The binder covers a mostly helical surface of mitochondrial monothiol glutaredoxin-S15 (isoform X2, from rosids). A phenylalanine and a leucine form a hydrophobic patch there, bordered by charged and polar side chains from helices and neighboring loops. The binder itself is a helical miniprotein of 89 residues.

Target sequence: MRYSTTVPSDPDTHEDFRPTNKLESSPLSLKDVVEQDVKENPVMIYMKGVPEFPQCGFSSLAVRVLKQYNVPLSARNILENPELKSAVKSFSNWPTFPQIFIKGEFIGGSDIILNMHQTGELKEKVKDIAANQEKSE

Starting binder sequence: NPLGRPFTPVEAYYRGRIERLMRQLDPYLLMAVEDPNLSREHPELIRRLFSIYYRMDAYNDQEEFSEAEARALIAEGREVLRDLDRELQ

Folding the sequences together gives this model.
């Protein structure tokens, strides 16, 4: 049985002054958001800018590599949210961007993804994702 | 201004030089993606490119300003750019 650990929400008396809106506006920690991102998105990138408009050469490079594979690419722009930037760095234990995750695994940044592309390892890493994409069309 | 605070003229000058140098290196990053033989044929030069680009990018992200560090990065970045221009142009 769940005990009443909920703070009594009394909207008719103190709703406007309660910090509960602050708590509800962040129902998940940013660590949890990043965990969910990488779990739910087969190819996930945290980058400077967005795939359509990268704002750093390394972020642009990573996107150009990943777009050569027919895979769904999900992205978040860490320049928009310093707390997200910090959360991703802590999650991966990696200090720089972009950061690429494939099937929930932290792969690395631009130099690593480019090397995997050149060796054929990236193609093998994502081949099941690409096959599923064709079936879903 | 990505840091959201005012820069002194000296800081603005050095961070701006680093940014402009990174823009000059950007085409070589693109070449490394589009030519799969480039890293194989020039492995040390491409390693130097990635190394200096990473450090310049990290420097312009950091809150602390160090004129000495900025000068060192610019000097190395210019050397790498010169070698890239010579070897790959």
């Amino acid at each position: 049985m769940r005990y009443s650990t909920t703070v009594p929400s009394d909207p008719d008396t103190h709703e406007d002054f309660r910090p509960t809106n602050k708590l509800e506006s962040s129902p998940l920690s940013l660590k949890d958001v990043v965990e969910q991102d990488v779990k739910e998105n087969p190819v996930m990138i945290y980058m400077k800018g967005v795939p359509e408009f990268p704002q750093c050469g390394f972020s642009s490079l990573a996107v150009r590599v990943l777009k050569q594979y027919n895979v769904p690419l999900s992205a978040r722009n860490i320049l928009e949210n310093p707390e997200l930037k910090s959360a991703v760095k802590s999650f991966s234990n990696w200090p720089t961007f972009p950061q690429i995750f494939i099937k929930g695994e932290f792969i690395g940044g631009s130099d690593i993804i480019l090397n995997m592309h050149q060796t054929g390892e990236l193609k093998e890493k994502v081949k099941d994702i690409a096959a599923n994409q064709e079936k879903s069309e | 201004n990505p840091l959201g605070r005012p820069f002194t003229p000296v800081e603005a000058y050095y961070r701006g030089r680093i940014e402009r140098l990174m823009r000059q290196l950007d085409p070589y990053l693109l070449m490394a993606v589009e030519d799969p033989n480039l890293s194989r044929e020039h492995p040390e030069l491409i390693r130097r490119l990635f190394s200096i680009y990473y450090r310049m990018d990290a420097y312009n992200d950091q809150e602390e300003f160090s004129e000495a560090e900025a000068r060192a990065l610019i000097a190395e970045g210019r050397e790498v750019l010169r070698d890239l221009d010579r070897e790959l142009q």

Every structure described here, and every gain or loss, is a computational estimate and not a measurement. Each step makes one or more replacements in the parent, the best design up to that point, and is judged against it.

Step 1 is L29G. Leu29, in the binder's first helix, packs against the target's Gly57, Phe58 and Leu61. Predicted affinity falls. Gly29 only grazes Leu61, so the likely cost is the loss of nonpolar cover over the hydrophobic patch. Glycine also tends to loosen a helix. The starting design remains the parent.

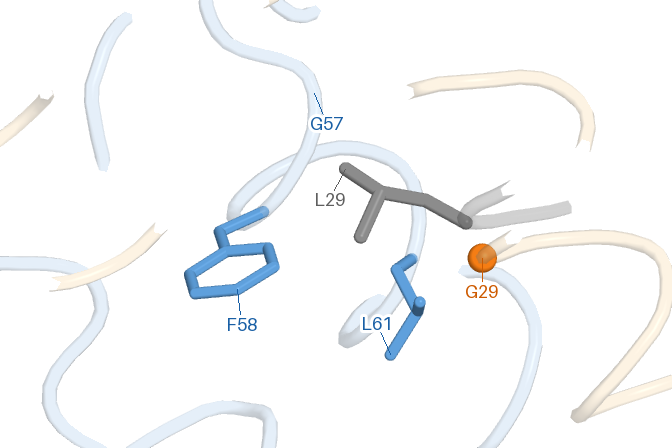
L29G beside target Gly57, Phe58 and Leu61, with the old side chain gray, the new one orange and the target's residues blue. Here and below, any dashes link polar atoms that lie close in one sampled model; the text counts only contacts that most of the models share.

Step 2, D61V, replaces an aspartate in the binder's third helix that forms salt bridges with the target's Lys48 and Lys85. The calculation strongly disfavors it. No reliable bound arrangement emerges, so the valine's contacts cannot be read. A plausible reason is that a hydrocarbon side chain offers the lysines neither a countercharge nor a hydrogen bond.

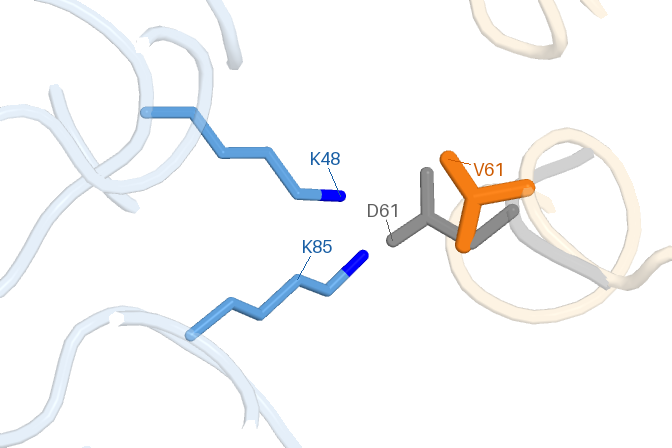
D61V near target Lys48 and Lys85, with the variant laid onto the parent's pose.

Step 3 tries D61T at the same lysine-paired aspartate. The result is a large predicted loss, and the binder's placement is again uncertain. Threonine resembles valine in shape but has a hydroxyl group, which apparently cannot stand in for a carboxylate. Both residues also branch at the beta carbon, a feature that suits helices poorly.

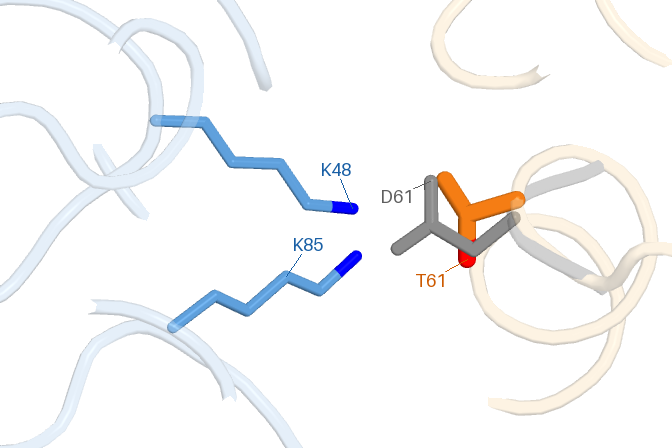
D61T near target Lys48 and Lys85, with the variant superposed on the parent's pose.

Step 4 combines L29M + Y53R. Binder Leu29 lies on the hydrophobic patch, while Tyr53, in the third helix, packs against target Gly57 and Phe58 and hydrogen-bonds to the Gly57 backbone. By the model, this variant is much less likely to bind. It yields no dependable complex. Methionine is more flexible than leucine, and arginine puts a charge where an aromatic ring lay, so either could disturb the fit.

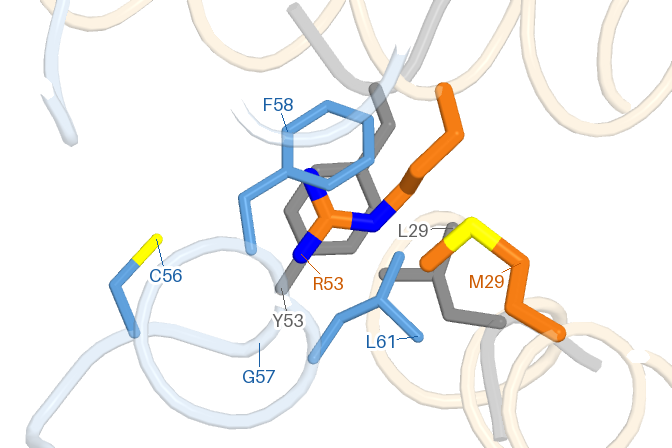
L29M + Y53R with target Cys56, Gly57, Phe58 and Leu61.

In step 5, S39M + D57A changes two polar residues of the binder. Ser39, in the second helix, hydrogen-bonds to target Gln118, and Asp57, in the third, forms a salt bridge with Lys48. Predicted affinity falls sharply. Met39 merely brushes Gln118 and Ala57 has no lasting contact, although binder Tyr54 now reaches target Asp111. The lost polar links probably outweigh that new packing, but their separate costs are unknown.

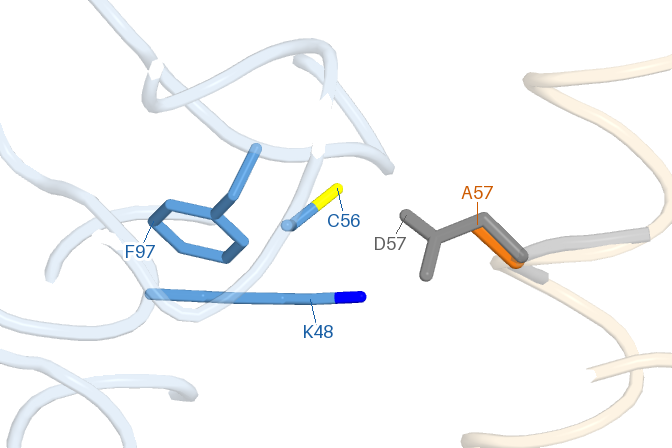
D57A with target Lys48, Cys56 and Phe97.

Step 6 is P36T, at a proline in the binder's second helix that only lightly touches target Gln118. The variant is disfavored by the calculation. Thr36 makes similarly faint contact with His117 and Gln118, which does little to explain the loss. Proline's rigid ring may help to shape this stretch of the binder.

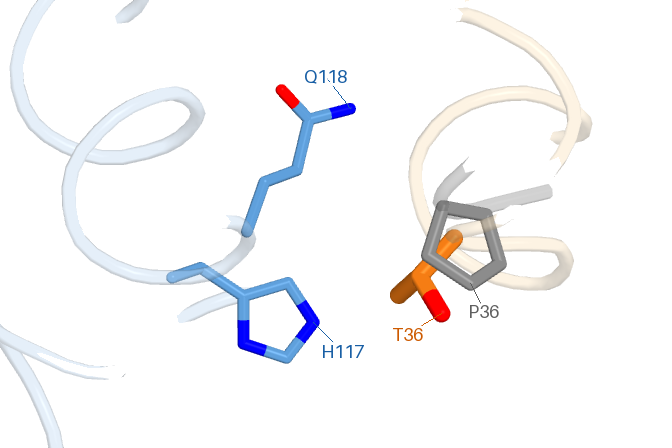
P36T next to target His117 and Gln118.

Step 7 brings together N37D + D57E. Asn37, in the binder's second helix, has no persistent contact with the target, and Asp57 pairs with Lys48. A large predicted loss follows. Asp37 also stays clear of the target and Glu57 keeps the salt bridge, but binder Phe50 no longer packs on target Phe58. The binder may have shifted on the patch, and the shift cannot be assigned to either replacement alone.

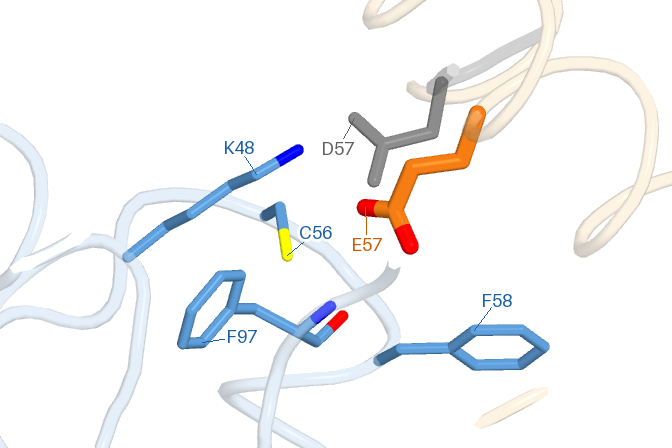
D57E among target Lys48, Cys56, Phe58 and Phe97.

Step 8, D61N, returns to the binder aspartate that meets target Lys48 and Lys85. Predicted affinity drops steeply, and the model cannot settle on a bound position. Asparagine is nearly the same size and shape as aspartate but is neutral. Taken with valine and threonine, it suggests that the negative charge is what matters here.

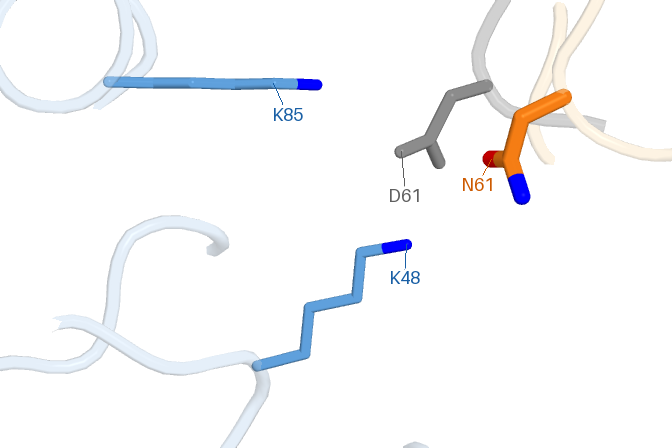
D61N with target Lys48 and Lys85.

Step 9 makes D57G, removing the binder side chain at position 57 and its salt bridge to target Lys48. The calculation weighs heavily against it and gives no trustworthy complex. Glycine cannot offer the lysine a polar side chain, and it may also weaken the third helix, which carries much of the interface.

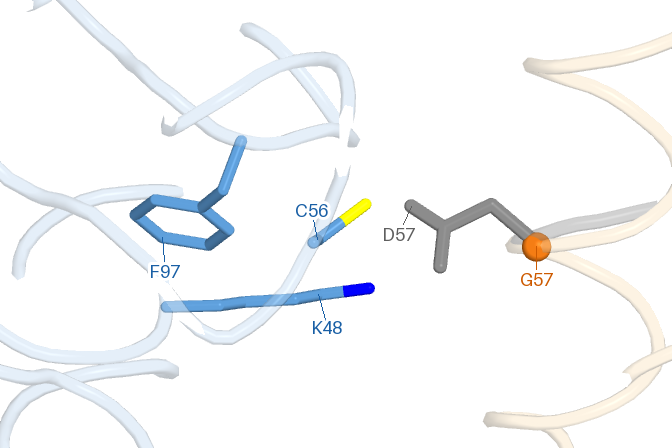
D57G near target Lys48, Cys56 and Phe97, with the variant laid onto the parent's pose.

Step 10 is L29R + E34D, both in the binder's first helix. Leu29 covers target Gly57, Phe58 and Leu61, and Glu34 forms a salt bridge with Arg64. The model rates binding as far less likely and leaves the docking unresolved. Arginine would bring a charge onto a nonpolar surface, while the shorter aspartate might fall short of Arg64. Either or both could be responsible.

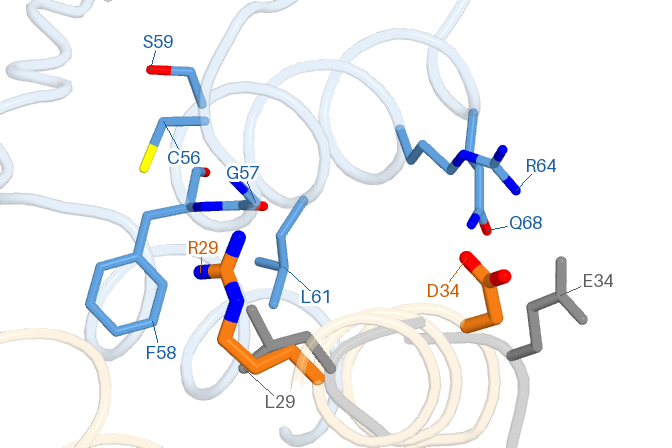
L29R + E34D on the parent's pose, with target Cys56, Gly57, Phe58, Ser59, Leu61, Arg64 and Gln68.

Step 11, D26Y, alters a residue of the binder's first helix that just skims target Gly57. The predicted loss is large, with no convincing bound structure. So faint an original contact does not explain it. The bulky ring may crowd the edge of the interface, or the aspartate may support the binder's own fold.

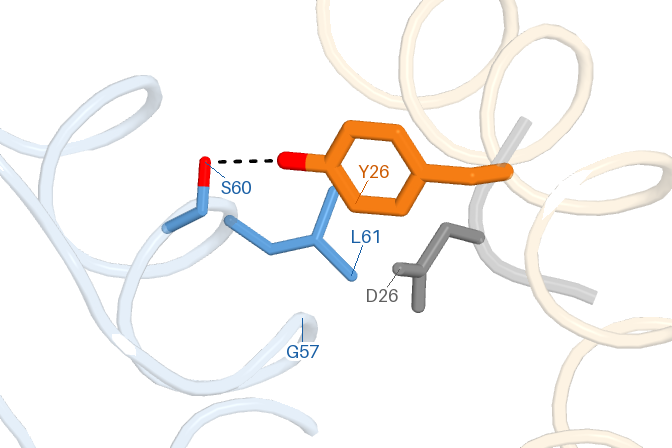
D26Y beside target Gly57, Ser60 and Leu61.

Step 12 pairs L29G + D57E, changing the binder's leucine on the hydrophobic patch and its aspartate opposite target Lys48. Predicted affinity falls a long way, and the complex is poorly defined. L29G is already costly alone. The larger loss here suggests that Glu57 does not compensate and may add to the cost in this setting.

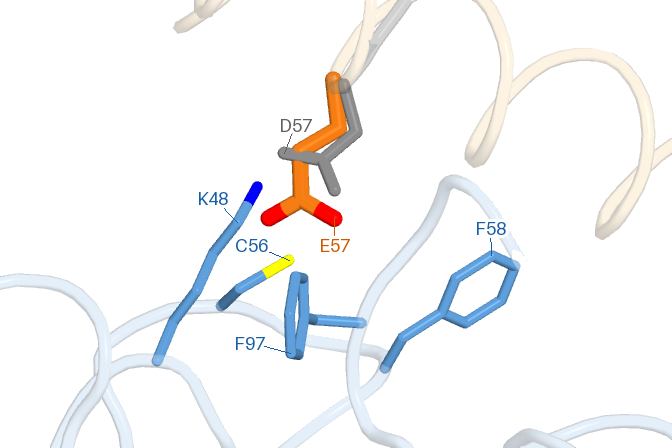
D57E near target Lys48, Cys56, Phe58 and Phe97, with the variant placed on the parent's pose.

Step 13 is Y54L. Tyr54, in the binder's third helix, packs against target Phe58 and Thr96. The variant is less likely to bind, by the model. Leu54 touches the same residues, so the identity of its partners does not account for the difference. A broad, flat ring probably fits this surface better than a smaller, branched side chain.

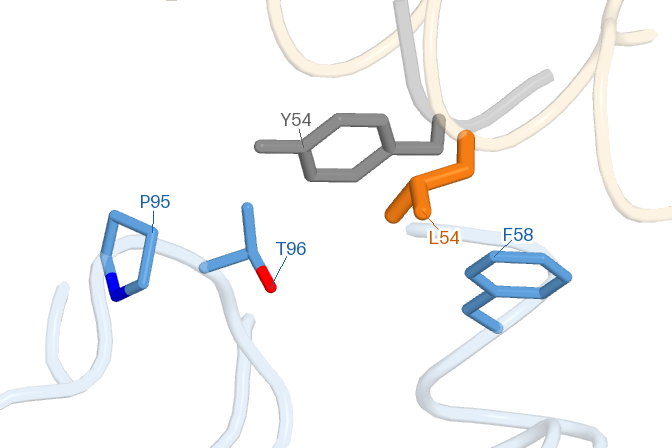
Y54L with target Phe58, Pro95 and Thr96.

Step 14, Y53N, replaces the binder tyrosine that lies over target Gly57 and Phe58 and hydrogen-bonds to the Gly57 backbone. It is strongly disfavored, and the model finds no secure placement. Because glycine has no side chain, a ring can sit close against it. Asparagine can form hydrogen bonds, but it probably lacks both the reach and the flat packing surface of tyrosine.

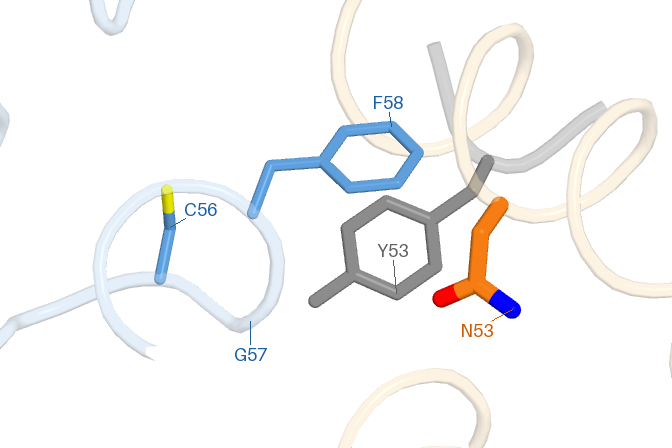
Y53N with target Cys56, Gly57 and Phe58.

Step 15 introduces A32I + D57N. Ala32, in the binder's first helix, makes a backbone hydrogen bond to target Gln118, and Asp57 is salt-bridged to Lys48. Predicted affinity rises. Ile32 loses that hydrogen bond and lightly touches Leu114 and Gln118, while Asn57 hydrogen-bonds to Lys48 and to the backbone of Phe97. An amide can both donate and accept hydrogen bonds, which may suit these loops, and isoleucine may add a little nonpolar cover. Neither can be credited separately, and both are carried into the new parent.

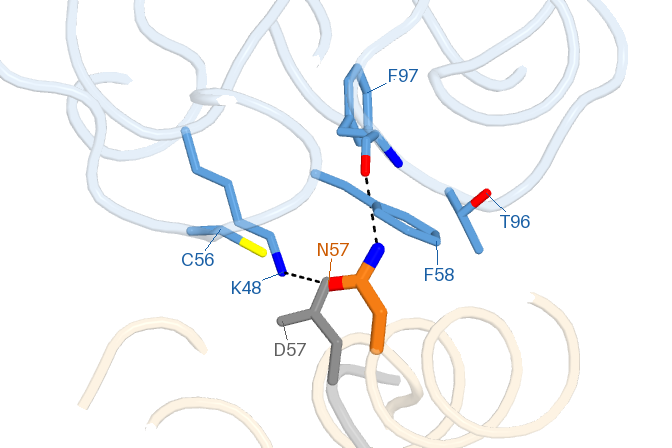
D57N with target Lys48, Cys56, Phe58, Thr96 and Phe97.

Step 16 applies F50K to this parent. Phe50, in the binder's third helix, packs against target Phe58, Leu61, Asp111 and Leu114. The outcome is a large predicted loss. Lys50 still touches Leu114 and hydrogen-bonds to Asn115 and Gln118, but it leaves Phe58 and Leu61. Binder Leu29 also loses Gly57 and Phe58, Val33 trades Leu61 for Gln68, and Asn57 comes against Phe58. The phenyl ring seems to hold the hydrophobic center together in a way that new polar contacts cannot.

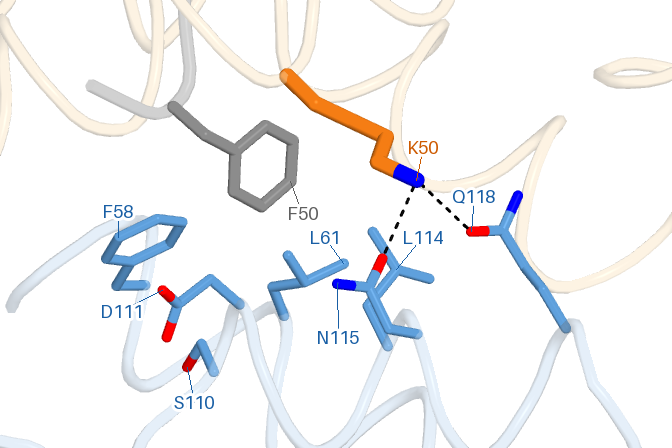
F50K with target Phe58, Leu61, Ser110, Asp111, Leu114, Asn115 and Gln118.

Step 17 is I32V + N57H. Binder Ile32 grazes target Leu114 and Gln118, and Asn57 hydrogen-bonds to Lys48 and the Phe97 backbone. The calculation disfavors the pair by a wide margin. Val32 brushes only Gln118, and His57 packs on Phe58 without either hydrogen bond. Target Gly57 also loses its packing with Leu29 and its hydrogen bond from Tyr53. The histidine ring may fit the loops poorly and displace the binder, though the smaller valine could contribute.

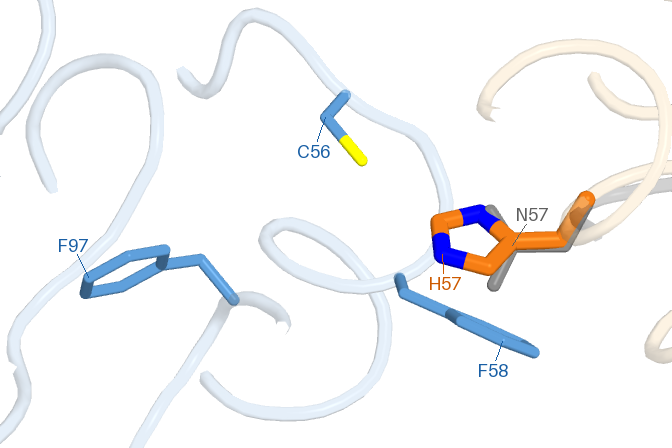
N57H with target Cys56, Phe58 and Phe97, the parent binder laid onto the new pose.

Step 18 makes L29Y + I32V in the binder's first helix, where Leu29 rests on target Gly57, Phe58 and Leu61 and Ile32 skims Leu114 and Gln118. Binding becomes much less likely, by the model, and no clear pose results. Tyrosine may be too bulky for the space that leucine fills. However, I32V is common to this step and the previous one, so it may bear part of the cost.

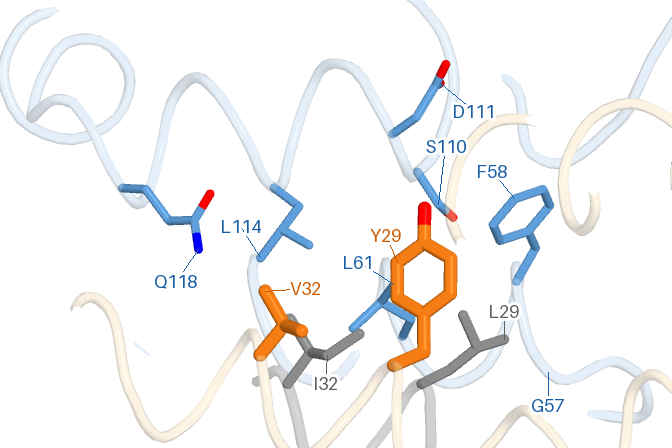
L29Y + I32V with target Gly57, Phe58, Leu61, Ser110, Asp111, Leu114 and Gln118.

Step 19, N57E, replaces the binder asparagine that hydrogen-bonds to target Lys48 and the Phe97 backbone. The result is a predicted gain, and the variant becomes the parent. Glu57 gives up the backbone bond but forms a salt bridge with Lys48 and packs against Cys56, so charge combined with a longer side chain is a likely advantage. Glu57 also appears in the large losses of steps 7 and 12, where it accompanies N37D or L29G and position 32 is alanine. Those losses may therefore stem from its companions, or its benefit may depend on Ile32.

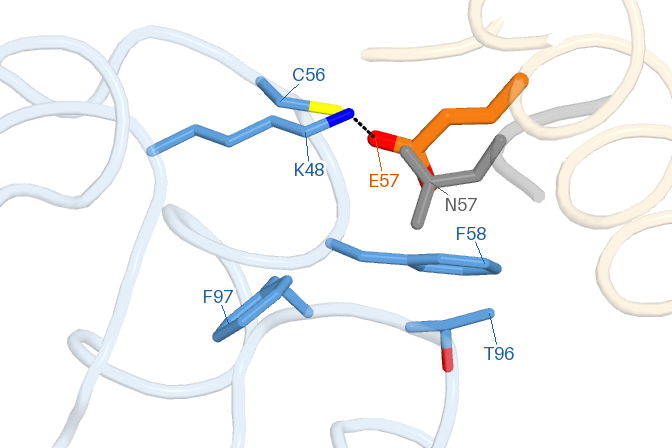
N57E with target Lys48, Cys56, Phe58, Thr96 and Phe97.

This design is the best overall. It differs from the start by A32I + D57E, is far more likely to bind by the model, and has a confidently predicted interface.

Final binder sequence: NPLGRPFTPVEAYYRGRIERLMRQLDPYLLMIVEDPNLSREHPELIRRLFSIYYRMEAYNDQEEFSEAEARALIAEGREVLRDLDRELQ

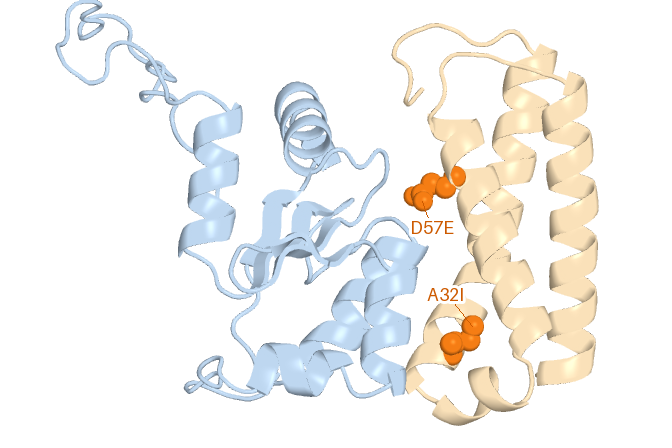
The whole final complex, with the target pale blue, the binder pale orange and the side chains that differ from the start shown as orange spheres.

For this target, the predictions favor close, largely nonpolar cover over Gly57, Phe58 and Leu61. The binder supplies it with a leucine at position 29 and aromatic rings at 50, 53 and 54, with Tyr53 also hydrogen-bonding to the target backbone. Binder Leu30 and Val33 extend the packing toward the target's Ser60, Arg64 and Val65, although neither is varied here.

Around this center, the calculation favors acidic side chains facing target Lys48. Binder position 61 appears to need its negative charge, even though the final model no longer shows a salt bridge to Lys85. Position 57 is more flexible in its needs: alongside Ile32, asparagine serves and glutamate is predicted to do better. Binder Glu34 pairs with target Arg64 and Ser39 with Gln118, and these links are retained, though their individual worth is not isolated.

The predictions argue against shrinking the central side chains, placing a charge on the hydrophobic patch, neutralizing Asp61 or putting glycine at binder position 57. They also counsel care at binder Asp26 and Pro36, where replacements bring predicted losses even though the original residues scarcely meet the target.